Side-chain substitutions in a minibinder against a DUF1579 domain-containing protein

The target was a DUF1579 domain-containing protein, possibly represented here by a single domain. The binder was a helical miniprotein of 68 residues.

Target sequence: MRNKSLDLLNPYIGKWKTEGLTMLGDIITGTDTYEWVDGGFFLKHQVDLMRGDKTIRSLEITHYDDMEEVFRSQSFDNEGCISISTLKIYDDIILIFADNERFKGNFKTNTIEGTWEQFDGKNWVQWMDIKLTRIYL

Starting binder sequence: MEEDLARIQSLMAELKAVPDDPESRPERTEIILALYDVWSSASGGDAAEVEAVFDEALAFLARRRRER

Structure prediction before any mutation:
């Protein structure tokens, strides 16, 4: 039986124009696309971004862990890396936790805005701000 | 700071006092983000206790959502 908590992911569905800036001055541009895998148990997230001159492409799959009551994500990128994270959603707030990075942000009507922080070995430091704007077609 | 536990406990109390309705959503959002900020920057001897309060706050929010 599909867990009702998966409905919390519905606001992600669609295609988004992504803009961002890193603390080093790199400009982020591109798109993020979210859709349900047929059946509605897995959220598919396609990342198609540029960071400065570097292409960032990944496929991320998110599911709900019934035992721990948390969303879990696996990401597969264009450098051959597999990354794991957890996701929590409360009202319009989005929290993502990974080993050395974490995100806080929120849904607004047609945008997602937030900040990534990165662990530098001693402290968590803000390293990237992003804004996703829904593309209507 | 060594005041992190007192602050996050105060924020938890504020969260519980805010009504669970759409009109109060902006206030809830500010409180949740403040809870995150205290938790995420806690580095003192009370960091484990701060994290426990943060986890309690998230569990509280999850319970309210299930009850809607």
């Amino acid at each position: 039986m599909r867990n009702k908590s998966l409905d919390l992911l519905n606001p992600y569905i669609g295609k988004w124009k992504t803009e961002g800036l890193t603390m080093l001055g790199d400009i982020i541009t591109g798109t993020d696309t979210y859709e349900w895998v047929d059946g509605g148990f897995f959220l598919k997230h396609q990342v198609d971004l540029m960071r400065g001159d570097k292409t960032i492409r990944s496929l991320e799959i998110t599911h709900y862990d019934d035992m721990e009551e948390v969303f879990r994500s696996q990401s597969f990128d264009n450098e051959g890396c597999i990354s794991i994270s957890t996701l929590k959603i409360y009202d319009d707030i989005i929290l993502i936790f990974a080993d050395n990075e974490r995100f806080k942000g929120n849904f607004k009507t047609n945008t997602i805005e937030g900040t990534w922080e990165q662990f530098d070995g001693k402290n968590w430091v803000q390293w990237m701000d992003i804004k996703l704007t829904r593309i209507y077609l | 700071m060594e005041e992190d536990l007192a602050r996050i406990q105060s924020l938890m109390a504020e969260l519980k006092a805010v009504p669970d309705d759409p009109e109060s959503r902006p206030e809830r959002t500010e409180i949740i983000l403040a809870l995150y900020d205290v938790w995420s920057s806690a580095s003192g001897g009370d960091a484990a206790e701060v994290e426990a309060v943060f986890d309690e706050a998230l569990a509280f929010l999850a319970r309210r959502r299930r009850e809607r």

The site lay mainly on the target's strands, where I89, Y90, I93, L95 and F97 formed a largely hydrophobic surface. Around them were the acidic E69, D91 and D92, the basic R102 and K104, and the helical residue L8. The binder faced this site with its second and third helices. Each mutant carried substitutions in the binder and was compared with the running best, initially the starting design. All structures and outcomes described here were computed, and none was measured in an experiment.

1. S40→A with R68→E raised predicted affinity, and the mutant became the running best. In helix 2, A40 kept the backbone hydrogen bond to target R102. In the terminal loop, E68 gave up the salt bridge to target D91, and binder Y36 also lost its hydrogen bond to target R102. These losses did not explain the gain, which could not be assigned to either substitution.

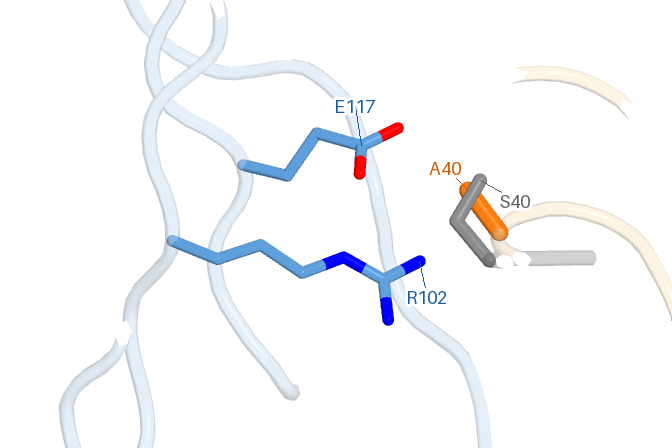
S40→A near target R102 and E117, with the old side chain in gray, the new one in orange and target residues in blue. These views use one predicted model apiece and draw its polar contacts as dashes; the discussion ignores those that don't recur across predictions.

2. A47→L and R65→Q, both in helix 3, were together computed to be favorable and were carried forward. Position 47 made no steady contact with the target before or after. Q65 retained the arginine's hydrogen bond to the backbone of target I89, but lay against target Y90 instead of L8. A shorter, neutral side chain may have suited this spot, although an indirect contribution from L47 could not be excluded.

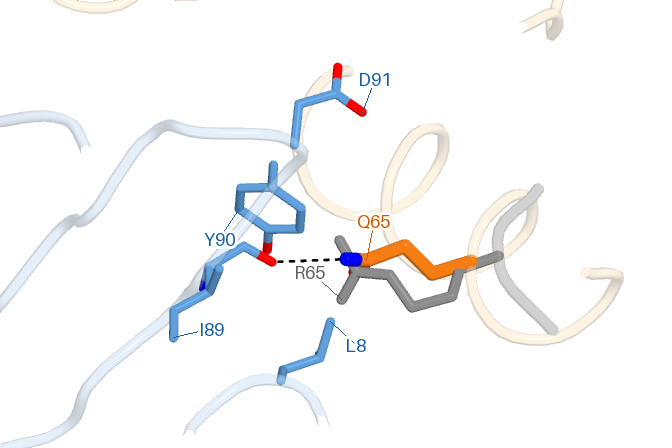
R65→Q with target L8, I89, Y90 and D91.

3. With I32→M and L58→V, predicted affinity fell sharply. Binder I32 in helix 2 had rested on target I93, and L58 in helix 3 on target Y90, but the mutant could not be placed reliably. Both new residues were still hydrophobic, which suggested that shape mattered at one or both positions.

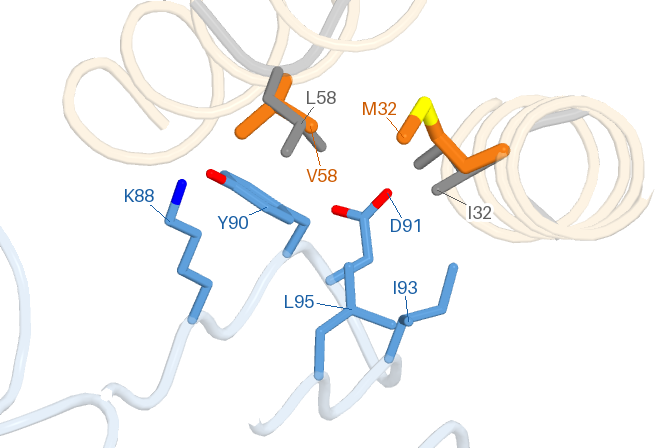
L58→V and I32→M, overlaid on the earlier design's pose, with target K88, Y90, D91, I93 and L95.

4. W39→V was computed to be strongly unfavorable. The tryptophan, in helix 2, had lain against target F97 and R102, and no credible binding arrangement emerged without it. An indole can cover both an aromatic ring and an arginine side chain, whereas valine was probably too small to do so.

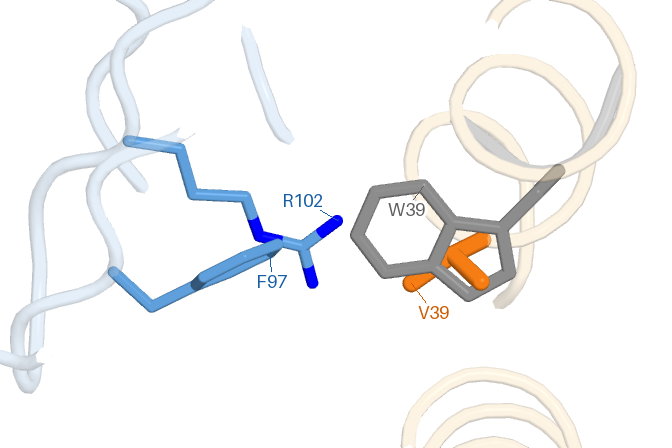
W39→V beside target F97 and R102.

5. L61→A caused a large fall in predicted affinity. The leucine had contacted target Y90 from helix 3, and the mutant's position on the target was uncertain. Trimming it to a methyl group may have removed packing that this particular sequence could not spare.

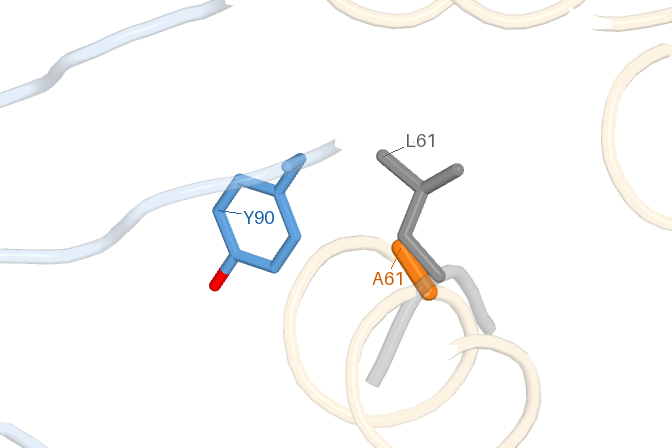
L61→A beside target Y90.

6. The pair Y36→W and Q65→E was computed to be highly unfavorable, leaving no dependable model of the complex. From helix 2, Y36 had fitted against target L95, F97 and K104, while Q65 had touched target Y90 and hydrogen-bonded to the backbone of I89. Tryptophan may have been too bulky, or glutamate, which cannot donate a hydrogen bond when charged, a poor partner for the backbone.

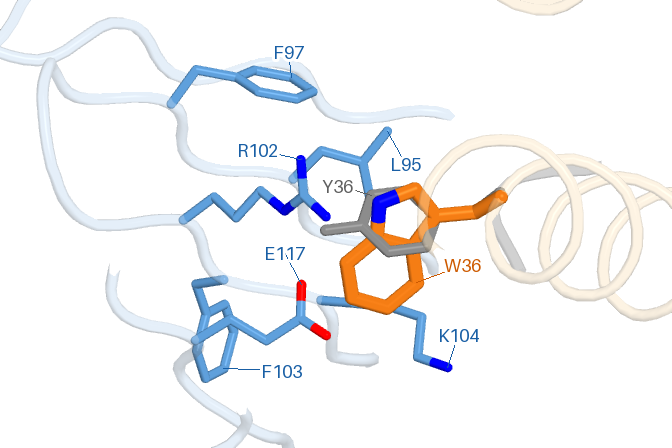
Y36→W, overlaid on the earlier design's pose, with target L95, F97, R102 and K104.

7. Predicted affinity dropped steeply with Y36→F and L58→D, and the binding mode became unclear. Phenylalanine preserved the ring that had met target L95, F97 and K104, whereas aspartate put a charge where leucine had covered target Y90. The aspartate was chemically the likelier cause, but the loss of the tyrosine hydroxyl was not tested alone.

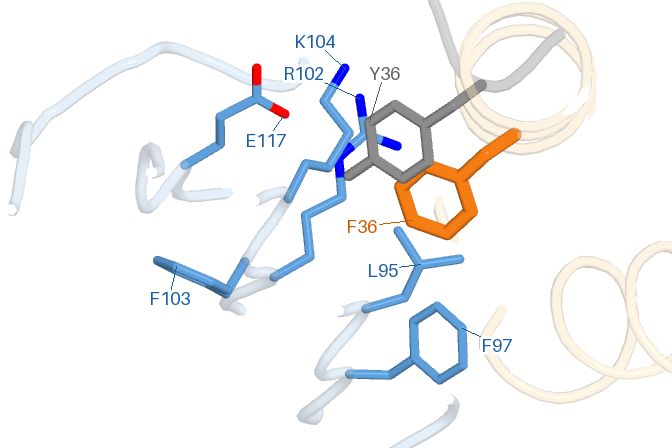
Y36→F with target L95, F97, R102 and K104.

8. Y36→D on its own was computed to be very unfavorable. No reliable placement replaced the tyrosine's packing against target L95, F97 and K104. Aspartate might in principle have paired with that lysine, so the result suggested that a well-fitting ring mattered more here than a complementary charge.

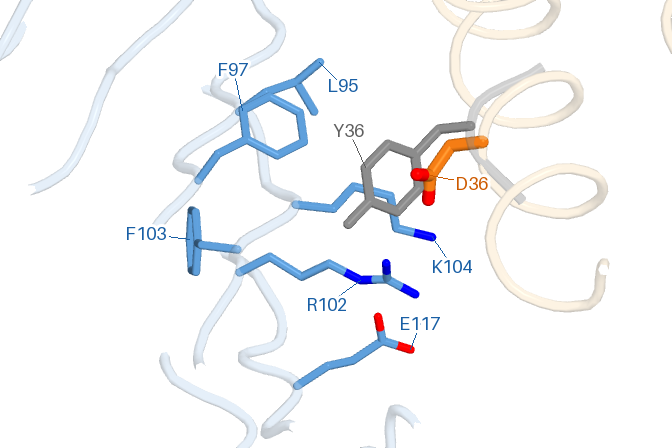
Y36→D, overlaid on the earlier design's pose, with target L95, F97, R102 and K104.

9. After R66→F, predicted affinity was far lower. The arginine, near the end of helix 3, had lain against target E69 and formed a salt bridge with it, while the mutant had no well-defined position. Phenylalanine offered the carboxylate neither a charge nor a hydrogen-bond donor, which plausibly accounted for the loss.

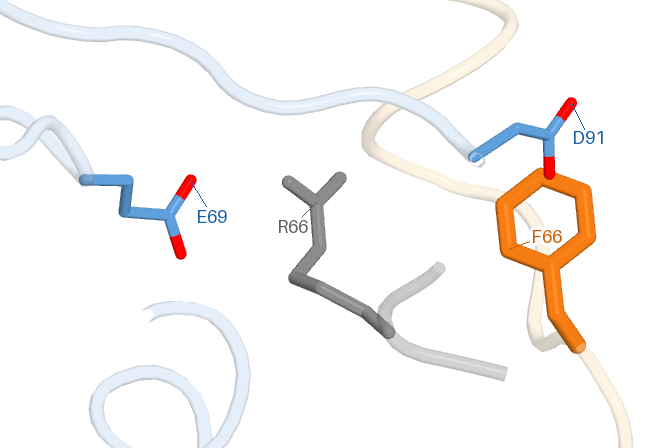
R66→F, overlaid on the earlier design's pose, with target E69 and D91.

10. R25→K with E68→R increased predicted affinity and gave a new running best. In helix 2, K25 kept the packing on target D91 and the salt bridge to D92, but not the bridge to D91. The restored R68 paired with that aspartate, which the glutamate had not engaged. Binder L58 gained a backbone hydrogen bond with target Y90, and Q65 left target I89 and Y90 for L8. Giving each aspartate a nearby cation may have helped, though the two substitutions were not separated.

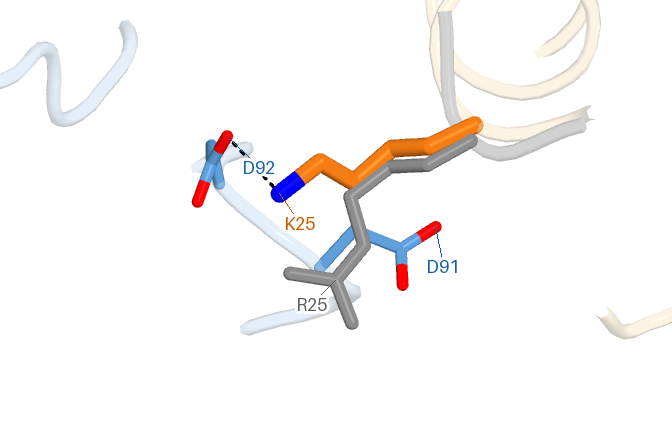
R25→K beside target D91 and D92.

11. F54→R combined with R68→L was computed to be severely unfavorable, and the complex could not be modelled with confidence. F54, in helix 3, had only grazed target F97, so a charge there may instead have disturbed the binder's own packing. Leucine could not sustain the salt bridge from position 68 to target D91, although an earlier running best had managed without it.

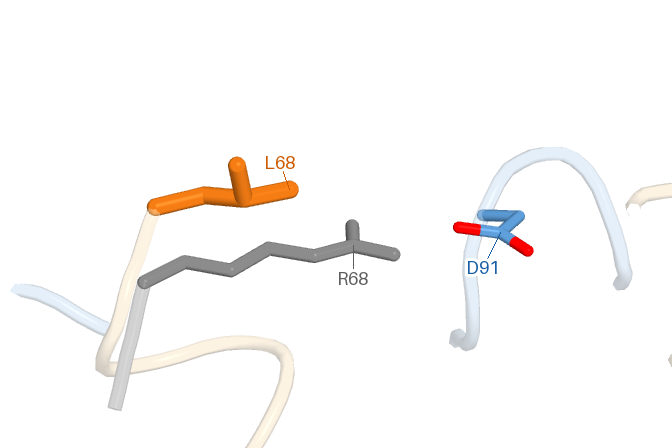
R68→L near target D91.

12. A large drop in predicted affinity followed L33→F and Q65→L. Binder L33, in helix 2, had sat against target I93 and K104, and Q65 against target L8, but the mutant found no convincing fit. The rigid ring may have crowded the strand surface, or position 65 may have needed a polar tip.

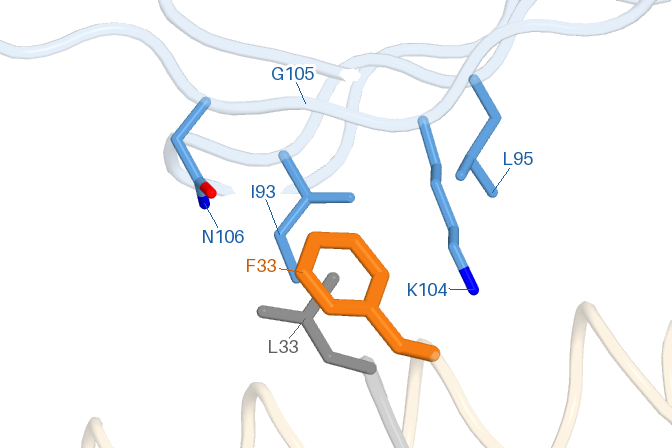
L33→F with target I93, L95 and K104.

13. K16→E together with W39→V lowered predicted affinity greatly, and no trustworthy arrangement was obtained. K16, in helix 1, had made no lasting contact with the target, whereas W39 had covered target F97 and R102. Since W39→V had been damaging alone in mutant 4, it was probably sufficient to explain this result.

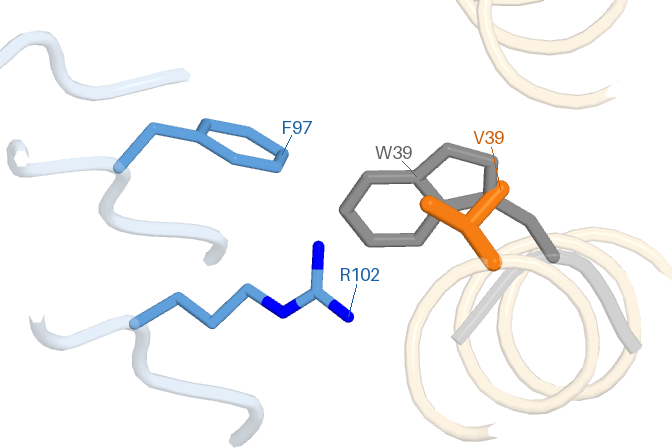
W39→V with target F97 and R102.

14. S41→A left predicted affinity essentially unchanged, and the running best was retained. Neither residue at this helix 2 position engaged the target steadily, consistent with little role for the serine hydroxyl. Binder L58 acquired a contact with target F97, without evident benefit.

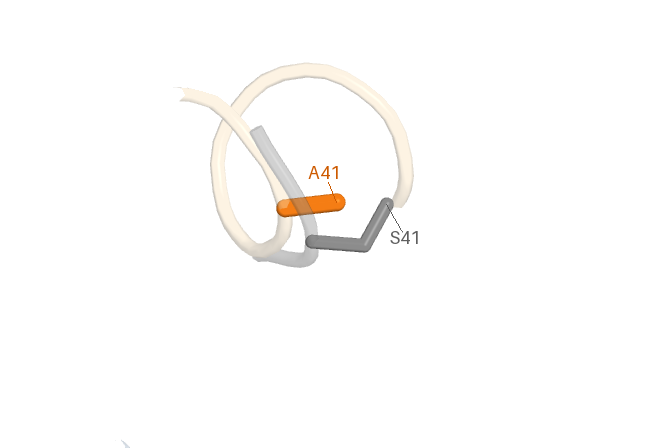
S41→A, with no target residue close enough to be drawn.

15. F54→Y and R68→I were jointly computed to be strongly unfavorable, and the binder's placement was again doubtful. Tyrosine added a hydroxyl to a ring that had scarcely reached target F97, while isoleucine removed the charge paired with target D91. As in mutant 11, either added polarity at position 54 or a hydrophobic residue beside the aspartate could have been responsible.

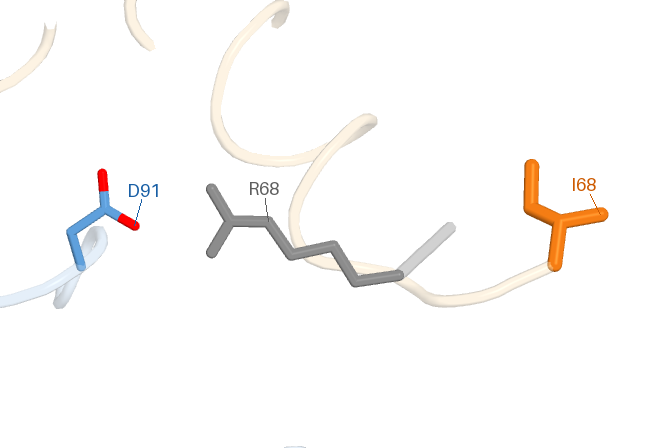
R68→I, overlaid on the earlier design's pose, near target D91.

16. For Y36→V with Q65→H, predicted affinity fell markedly, and no secure binding mode was found. Valine lacked the ring that had spanned target L95, F97 and K104, and histidine was less flexible than the glutamine beside target L8. The result of Y36→D pointed toward position 36, without clearing the histidine.

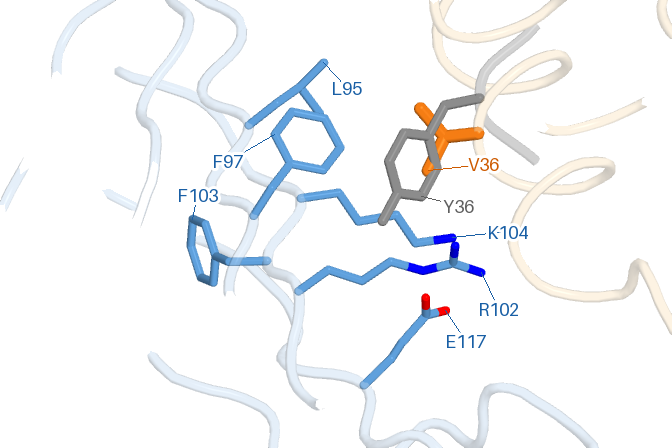
Y36→V with target L95, F97, R102 and K104.

17. L58→Q alone was computed to be highly unfavorable. The leucine had packed against target Y90 and shared a backbone hydrogen bond with it, but the mutant's contacts could not be established. Glutamine is similar in size, so the cost probably came from putting a polar, differently shaped side chain against the aromatic ring.

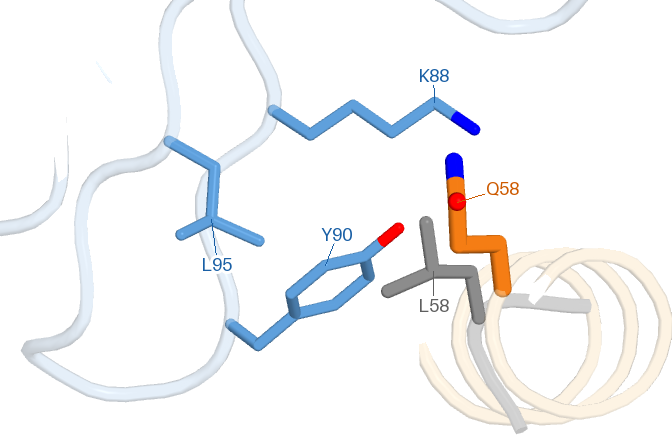
L58→Q with target K88, Y90 and L95.

18. L61→A raised predicted affinity, and the mutant became the running best. A61 still touched target Y90, binder I32 now reached that ring too, and Q65 gained hydrogen bonds to the backbone of target I89 and D91. The smaller residue may have let the helices settle closer. The same substitution had been strongly unfavorable in mutant 5, which differed only in having R25 and E68, so its effect appeared to depend on the charges facing the target's acidic loop.

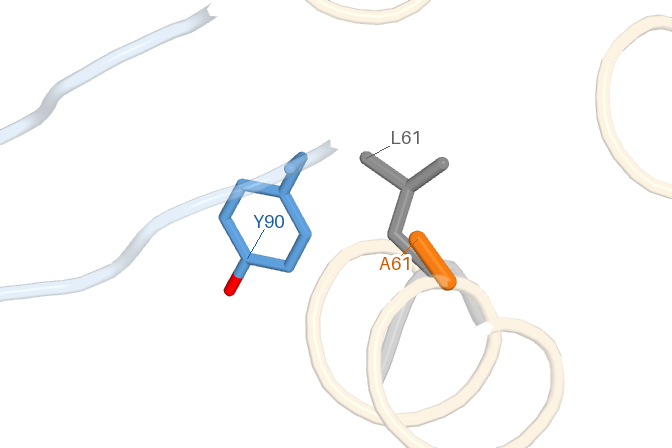
L61→A with target Y90.

19. A40→R with L58→M brought a steep fall in predicted affinity and left the complex poorly defined. A40 had only brushed target R102, so arginine would have brought bulk and a like charge to that spot. Methionine replaced the branched leucine on target Y90 with a more flexible chain. Either could have been the cause.

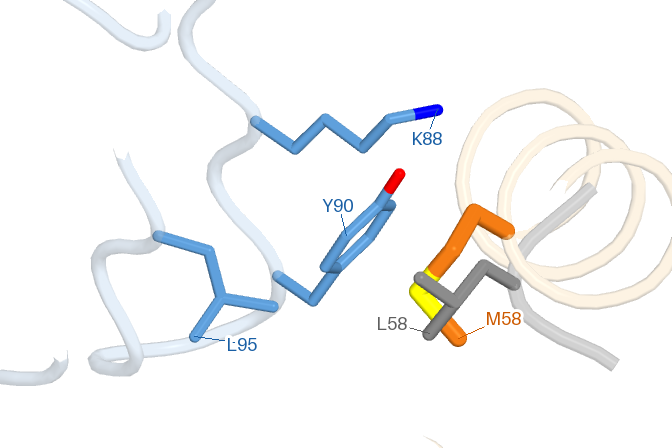
L58→M with target K88, Y90 and L95.

Mutant 18 was the overall best, with a confidently modelled interface and a predicted affinity far above that of the starting design. It carried R25→K, S40→A, A47→L, L61→A and R65→Q, with position 68 returned to arginine.

Final binder sequence: MEEDLARIQSLMAELKAVPDDPESKPERTEIILALYDVWASASGGDLAEVEAVFDEALAFAARRQRER

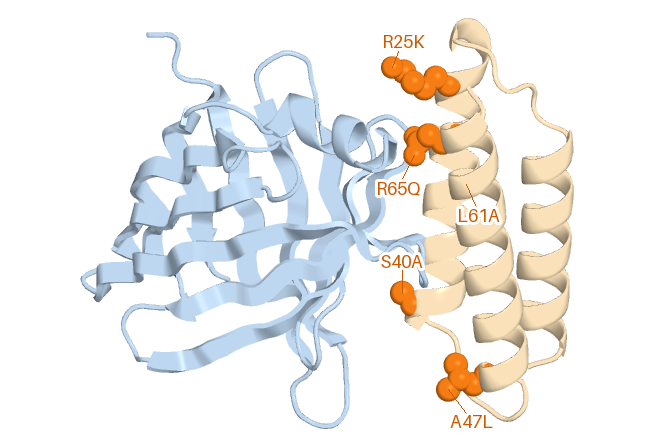
The final complex, with the target in pale blue, the binder in pale orange and side chains that differ from the start as orange spheres.

The predictions favored a closely fitted hydrophobic center. Large aromatic residues at binder Y36 and W39 covered target L95, F97, R102 and K104. Binder T29, I32 and L33 met target I93, while I32, L58 and A61 gathered around target Y90. Alanine at position 61 was preferred only once K25 and R68 were present.

At the rim, the predictions favored complementary charges: binder K25 for target D92, R28 and R68 for target D91, R66 for target E69, and D37 for target K104. Of these, only R66 was tested alone. A neutral, polar Q65 suited the backbone of target I89 and D91.

The clearest changes to avoid, each computed to be unfavorable by itself, were aspartate at binder position 36, valine at 39, glutamine at 58 and phenylalanine at 66. Paired substitutions gave weaker grounds for leaving I32, L33 and F54 intact, keeping position 40 small and keeping hydrophobic residues away from position 68.